Shaping a minibinder against a Caulobacter DUF6894 protein

Our target was a DUF6894 domain-containing protein from Caulobacter, and the sequence used may be just one domain of it.

The target: MRTYHFDILSDGAAATEVAEAADDGAAVRQALLLLSEIVRDRALSNGRAITVELAVRDSEGRALWTGSASGR

The starting design, a minibinder of 75 residues: DDDDDDVFHFEIDSTDIIHPDGQDSDMSLEERLEMAKEQAVELRRFLNELLEELEEELGMEIHYSMTTDIEVEDD

Folding the sequences together gives this model.
């Protein structure tokens, strides 16, 4: 298991999650799961337009994957 | 007057960043790029499955697009 950082920027609010994953690919899939959960929560909350940016970094701080989602 | 707002649009721009000196194998740069492309295809497939489940759960249509860019950083 390796440690990964998940940088989340949602509607101007920034957060960083730290989690472990088996490898880089698993970490990126976990990031997509996080992204989908955020979208679900916003849709269920009758949310306004959303913008989410998500980045995966390894323990050395190197970016492995970046992605963004927007919806209205 | 973009009035089709009763459907949630979900757009994803995805960029995979490959670090040549952070690799645990003896793969060449070309081989690393090919692996990254295959991972992007699998990632798109995984996303499609997630969004299909979300549409069913939410009872609403989710429109999405995905673009995958692969970058190599040489530090």
């Amino acid at each position: 298991m390796r440690t990964y950082h998940f940088d989340i920027l949602s509607d101007g609010a920034a957060a960083t999650e730290v989690a472990e994953a088996a490898d880089d690919g698993a970490a990126v899939r976990q990031a997509l799961l996080l992204l989908s959960e955020i979208v679900r929560d916003r849709a269920l909350s009758n949310g306004r337009a959303i913008t989410v940016e998500l980045a995966v970094r390894d323990s050395e701080g190197r970016a492995l994957w970046t992605g963004s989602a927007s919806g209205r | 007057d973009d009035d089709d707002d009763d459907v949630f649009h979900f757009e994803i721009d995805s960029t995979d960043i490959i670090h040549p000196d952070g690799q645990d194998s003896d793969m060449s740069l070309e081989e690393r790029l090919e692996m990254a492309k295959e991972q992007a295809v699998e990632l798109r497939r995984f996303l499609n499955e997630l969004l299909e489940e979300l549409e069913e759960e939410l009872g609403m249509e989710i429109h999405y697009s995905m673009t995958t860019d692969i970058e190599v950083e040489d530090d």

The site had two neighbouring parts. One was a target strand running from L64 to R72. The other was a helix whose face mixed greasy residues, such as L32, L35, V39 and L44, with R29, S36 and R40. The starting binder laid its first strand along the target strand, backbone to backbone, and rested its first helix against the target helix.

Every structure here, and every rise or fall in binding, was computed, and none was checked by measurement. In each round a script edited the best binder to date, which we will call the reference.

Round one tried F8Y, S14Y and L54M. On the binder strand, F8 had touched target V39, I50 and G71, and S14 had hydrogen-bonded to target W65. On the helix, L54 had met target S36 and R40. For this variant, predicted affinity held about steady, so the reference stayed. Y8 reached target A43 instead of V39 and I50, Y14 lay against W65 without the hydrogen bond, and M54 added V39. The gains and losses may have balanced.

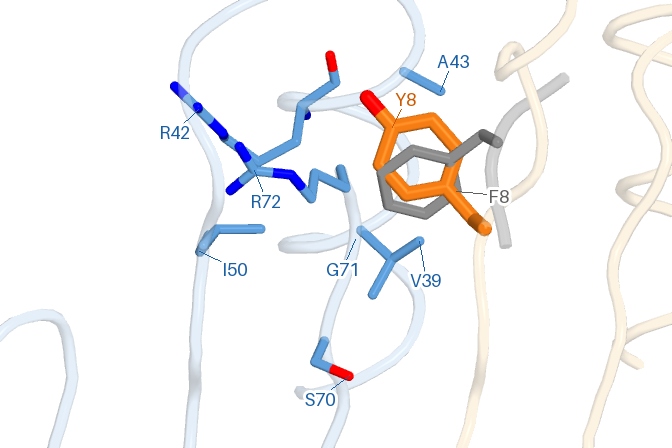
Close-up of F8Y near target V39, A43, I50 and G71, with the old side chain gray, the new one orange and target residues blue. Each close-up shows one of several predicted models, with close polar atoms joined by dashes; some don't hold up in repeat predictions, and the text doesn't count them.

Round two combined F8L, H19Y and F46L. Besides F8, this involved the loop residue H19, which touched target R62 and hydrogen-bonded to the backbone of A63, and the helix residue F46, which covered target R29, L32 and L33. Incorporating these edits was predicted to leave affinity much the same, and they were set aside. L8 touched only target A43, L46 let go of L33, and Y19 kept the hydrogen bond while spreading onto A63 and L64. Apparently neither phenylalanine ring was essential.

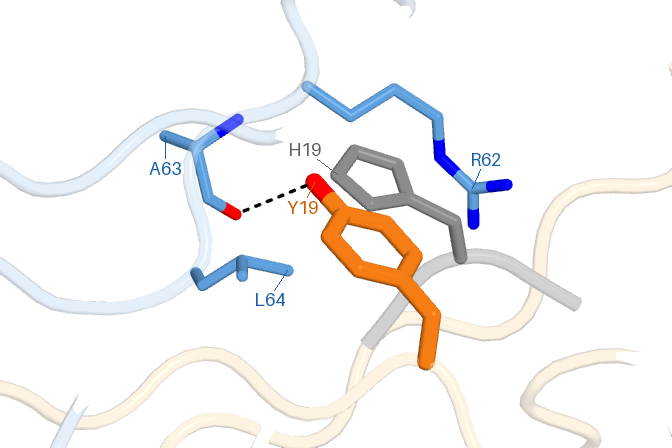
Close-up of H19Y with target R62, A63 and L64.

Round three changed the same residues, with the same starting contacts, through F8T, H19V and F46Y. Modelled binding came out about equal to the reference, which remained. T8 gave up its side-chain contacts but made a backbone hydrogen bond with target R72, V19 touched only R62, and Y46 held R29 and L32. The salt bridge from binder D21 to target R62 also vanished, suggesting that it and the H19 hydrogen bond were dispensable.

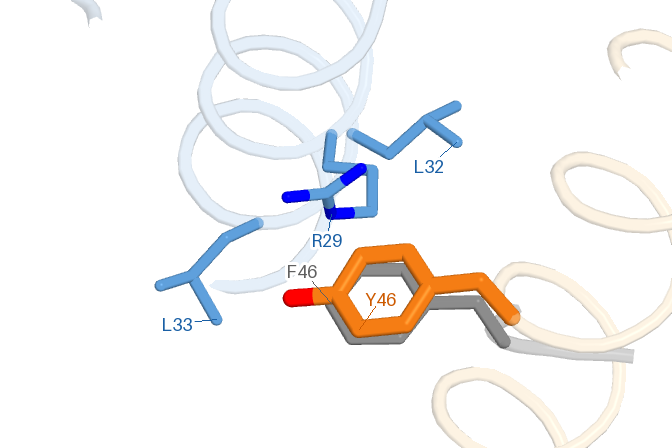
Close-up of F46Y with target R29, L32 and L33.

Round four paired F10I with F46M. On the strand, F10 had sat against target L35, V39 and A69, while F46 covered R29, L32 and L33. In the prediction, the pair seemed to leave complex formation largely unaffected, and it was not kept. I10 met target V39 and I50, and M46 retained the partners of the phenylalanine. Both places appeared to accept a different sizeable hydrophobic side chain.

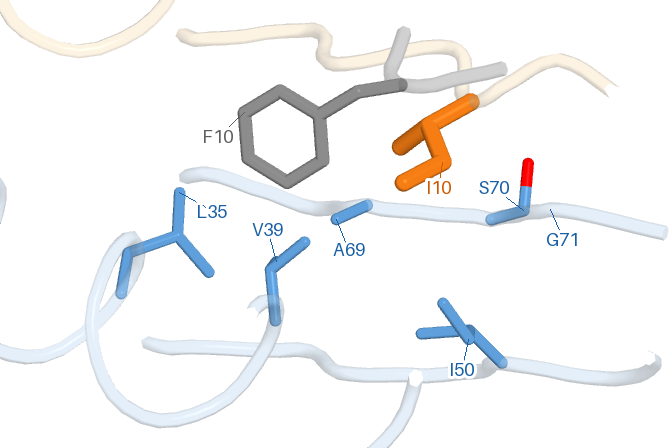
Close-up of F10I with target L35, V39, I50 and A69.

Round five brought F8L, I17L and L43F. F8 still lay by target V39, I50 and G71. I17 paired its backbone with target L64 and touched A63, and L43, on the helix, touched target V28 and L32. What these edits did to predicted binding was weaken it, so they were dropped. The complex could not be modelled reliably, leaving no contacts to read. Since F8L had been tolerated earlier, suspicion fell on the other two: leucine favors strands less than isoleucine does, and a ring at 43 may have been too bulky.

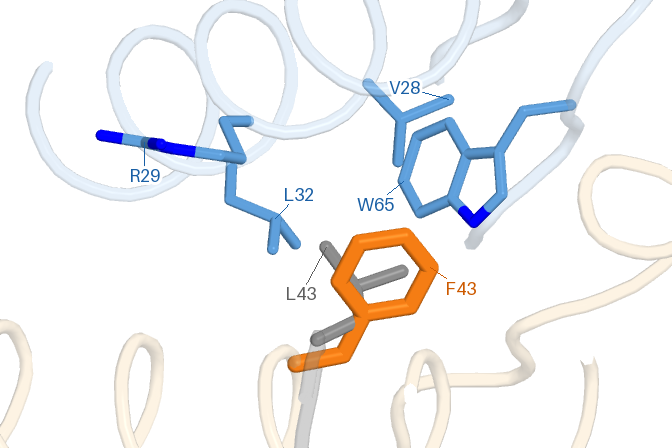
Close-up of L43F with target V28, R29, L32 and W65.

Round six tested F10H, L50R and E57D. F10 had faced target L35, V39 and A69, while on the helix L50 had met target L32, L33 and S36, and E57 had grazed R40. Judged against the reference, the edits conferred greatly diminished binding in the model and were discarded. No dependable arrangement emerged. Putting a polar ring and a charge against greasy surfaces was the likely trouble, though the edits could not be separated.

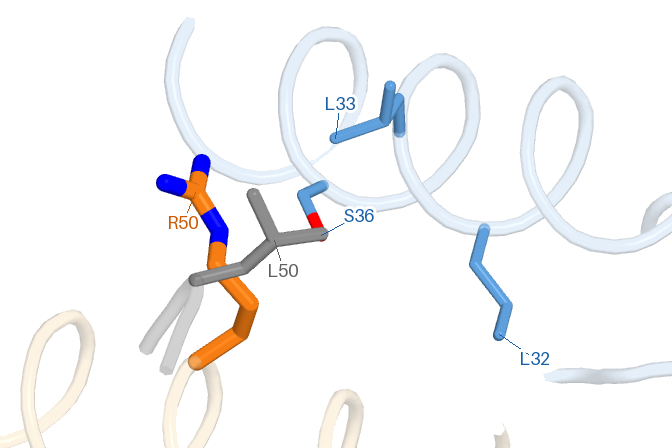
Close-up of L50R with target L32, L33 and S36.

Round seven made D5K, S14F and F46R. The loop residue D5 had only brushed target R72, S14 had bonded to target W65, and F46 had covered R29, L32 and L33. For this variant, computed affinity declined sharply, and the reference stood. The binder's placement was uncertain. Position 14 had already accepted a ring, so F46R seemed the likelier cause, as it would bring a positive charge next to target R29.

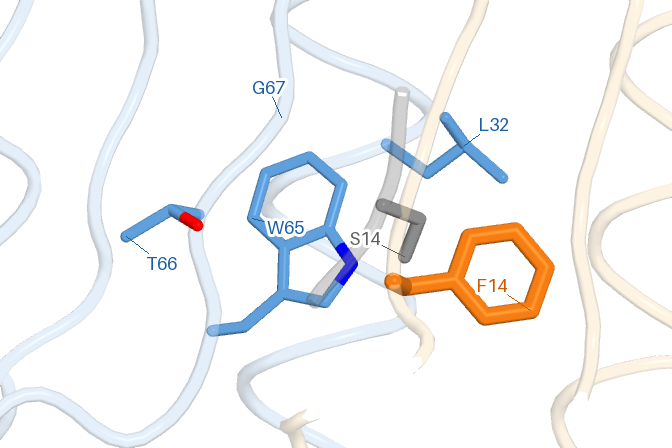
Close-up of S14F with target L32, W65, T66 and G67.

Round eight joined D24E with F46A. The binder's D24, in a loop, had no lasting hold on the target, whereas F46 lay across the target helix at R29, L32 and L33. Incorporating the pair was predicted to reduce affinity greatly, so it was left behind. Again there was no trustworthy complex. Leucine, methionine and tyrosine had all served at 46, and alanine was probably too small to cover that patch.

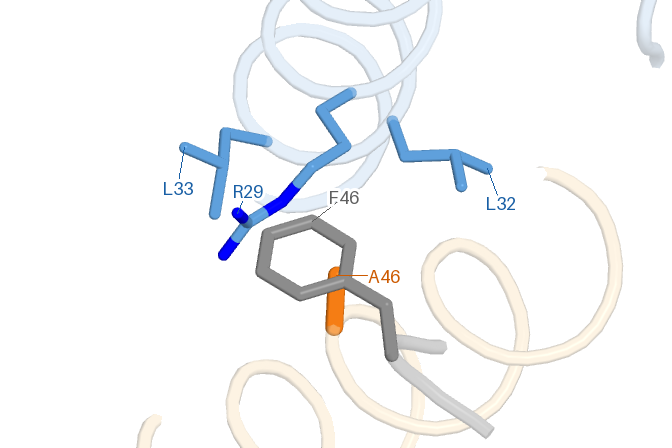
Close-up of F46A with target R29, L32 and L33.

Round nine used H19L and L58R. H19 had engaged target R62 and A63, and L58, at the end of the binder helix, had rested on target L44. Predicted binding came out far weaker than for the reference, and neither edit was retained. The model settled on no clear complex. Because 19 had tolerated valine and tyrosine, the more plausible cause was an arginine replacing a leucine-to-leucine contact.

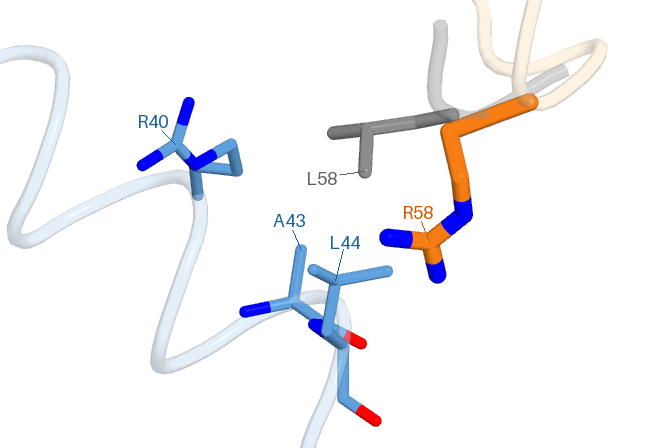
Close-up of L58R, laid onto the earlier design's pose, with target R40, A43 and L44.

Round ten introduced D13H and L43N. D13 had paired its backbone with target S68, and L43 had touched target V28 and L32. Relative to the reference, the edits seemed to favor complex formation strongly in the prediction, and this became the new reference. H13 kept the backbone pairing, and N43 touched only L32. Binder L47 and L50 lost target L32, and binder L54 lost S36. These contacts did not explain the gain. Removing a negative charge from the strand, or greasy bulk from 43, might have helped.

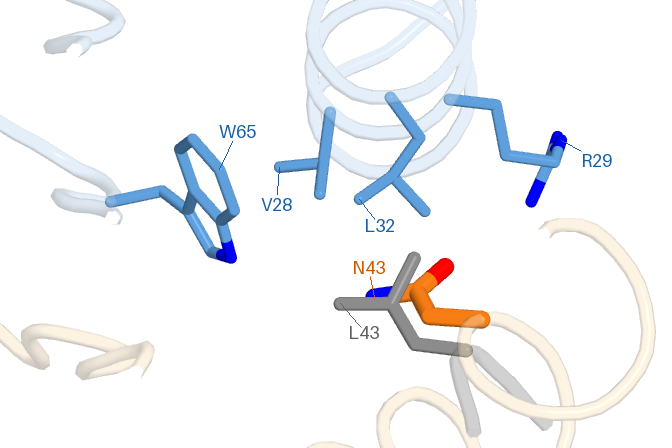
Close-up of L43N with target V28, R29, L32 and W65.

Round eleven added D1S, F46Y and L54I. D1 had made no sustained target contact. In this reference, F46 touched target R29 and L32, and L54 touched V39 and R40. What the edits did to modelled binding was strengthen it, and all were carried forward. S1 stayed free, Y46 kept the same partners, and I54 met target S36 and R40. Binder M60 gained target A43, while binder D24 lost a salt bridge to target R2. The helix may have seated better, but no edit could claim the credit, and F46Y had appeared in a neutral variant before.

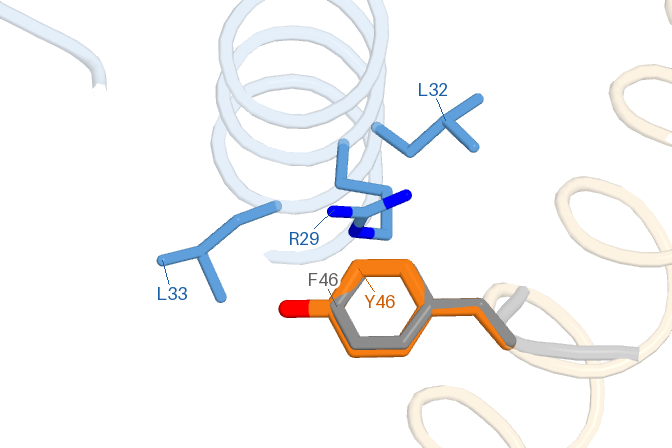
Close-up of F46Y with target R29, L32 and L33.

Round twelve turned to the strand with F10L and I12V. F10 now touched target V39, and I12 touched target L35. Judged against the reference, the pair conferred improved predicted binding, making this the next reference. L10 and V12 kept those partners, while binder F8 gained target G71, L50 regained L32, and I54 reached V39. Slightly smaller hydrophobic side chains may have let the surrounding residues settle closer.

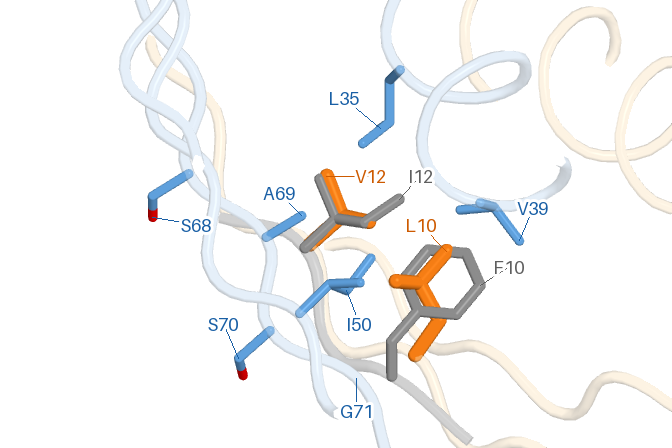
Close-up of F10L and I12V with target L35, V39, I50 and A69.

Round thirteen tried L10E and D21Q. L10 had rested against target V39, and the loop residue D21 had formed a salt bridge with target R62. For this variant, predicted affinity fell steeply, and it was rejected. The binder shifted, and neither new residue held on to the target. Its helix picked up contacts, but F8 lost target I50, G71 and R72. The salt bridge had gone before without evident cost, so the likelier problem was a charge in the greasy spot at 10.

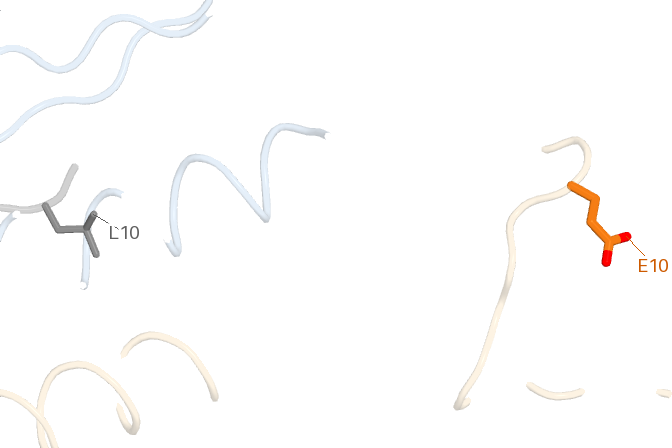
Close-up of L10E, with the two binders overlaid and no target residue near enough to be drawn.

Round fourteen combined D5K, D16I and D74E. The loop residues D5 and D74 had no persistent target partners, and D16, on the strand, only skimmed target L64 and W65. Incorporating these edits was predicted to boost affinity, and they joined the reference. The new residues touched the target no more than the old ones, but binder Q23 now met target R2 and hydrogen-bonded to the backbone of target D24. The effect was probably indirect, perhaps from isoleucine steadying the strand or from less negative charge on a very acidic binder.

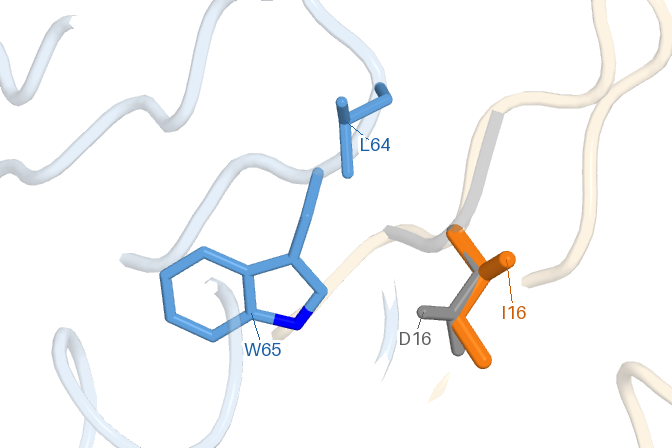
Close-up of D16I with target L64 and W65.

Round fifteen made F8L, H9K and D75N. F8 had touched target V39, I50, G71 and R72, its neighbour H9 had paired backbones with R72, and the terminal D75 had formed a salt bridge with target R62. Computed binding came out about equal to the reference, which was kept. L8 lost only V39, K9 preserved the pairing, N75 just grazed R62, and binder V12 lost target L35. Once more, a salt bridge to R62 seemed to matter little.

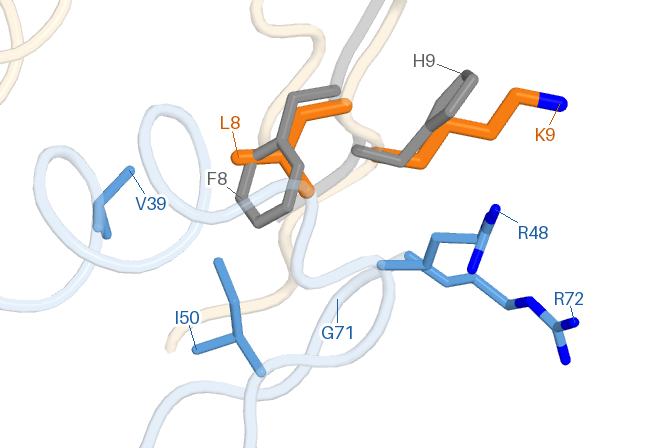
Close-up of F8L and H9K with target V39, I50, G71 and R72.

Round sixteen paired H9D with H19Y. H9 had bonded to target R72 through its backbone, and H19 had engaged target R62 and A63. In the model, the edits seemed to leave complex formation essentially unaffected, and they were not adopted. D9 kept the pairing and Y19 kept its hydrogen bond, although binder Q23 lost target D24. Position 9 had now accepted either charge, presumably because its backbone did the work.

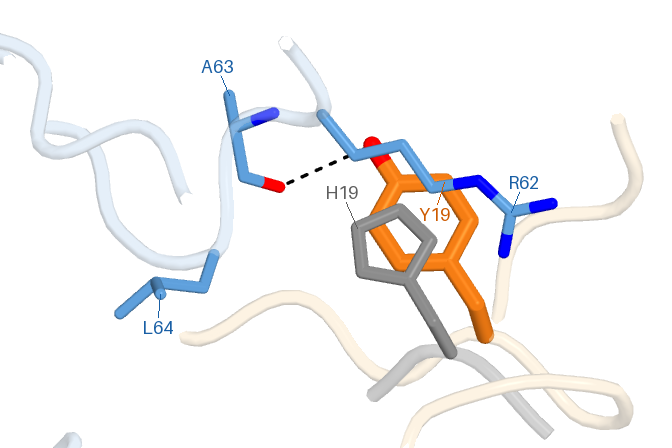
Close-up of H19Y with target R62, A63 and L64.

The best design overall was the one from round fourteen, carrying D1S, D5K, F10L, I12V, D13H, D16I, L43N, F46Y, L54I and D74E. Its interface was modelled with confidence, and it was predicted to bind far better than the start.

Its sequence: SDDDKDVFHLEVHSTIIIHPDGQDSDMSLEERLEMAKEQAVENRRYLNELLEEIEEELGMEIHYSMTTDIEVEED

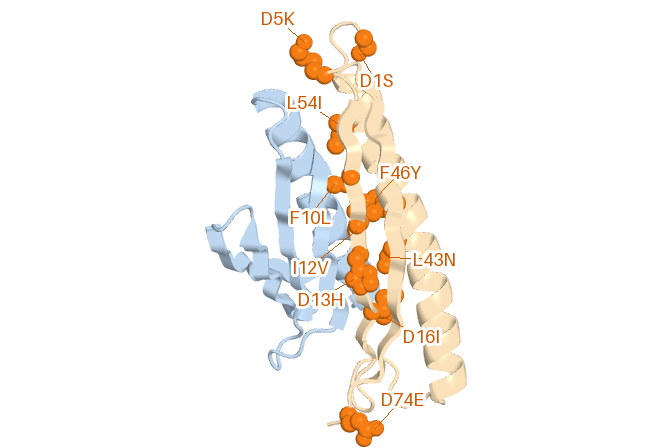
The whole final complex, with the target pale blue, the binder pale orange and the side chains that differ from the start as orange spheres.

So what did this target want? The predictions favored a binder strand whose backbone paired with target R72, S70, S68, T66 and L64, through binder positions 9, 11, 13, 15 and 17. They favored modest hydrophobic side chains at binder 10 and 12, facing target V39 and L35. On the binder helix, they favored a sizeable uncharged residue at 46 over target R29 and L32, and hydrophobic residues at 50, 54 and 58 along the target helix up to L44. Asparagine at 43 and histidine at 13 gave the largest predicted gain, though they were only ever tested together. Binder positions 8, 9 and 19 were permissive, and the salt bridges to target R62 looked optional.

The changes to avoid, all inferred from edits made in groups, were polar or charged residues at binder 10, arginine at 46, 50 or 58, alanine at 46, and possibly phenylalanine at 43 or leucine at 17.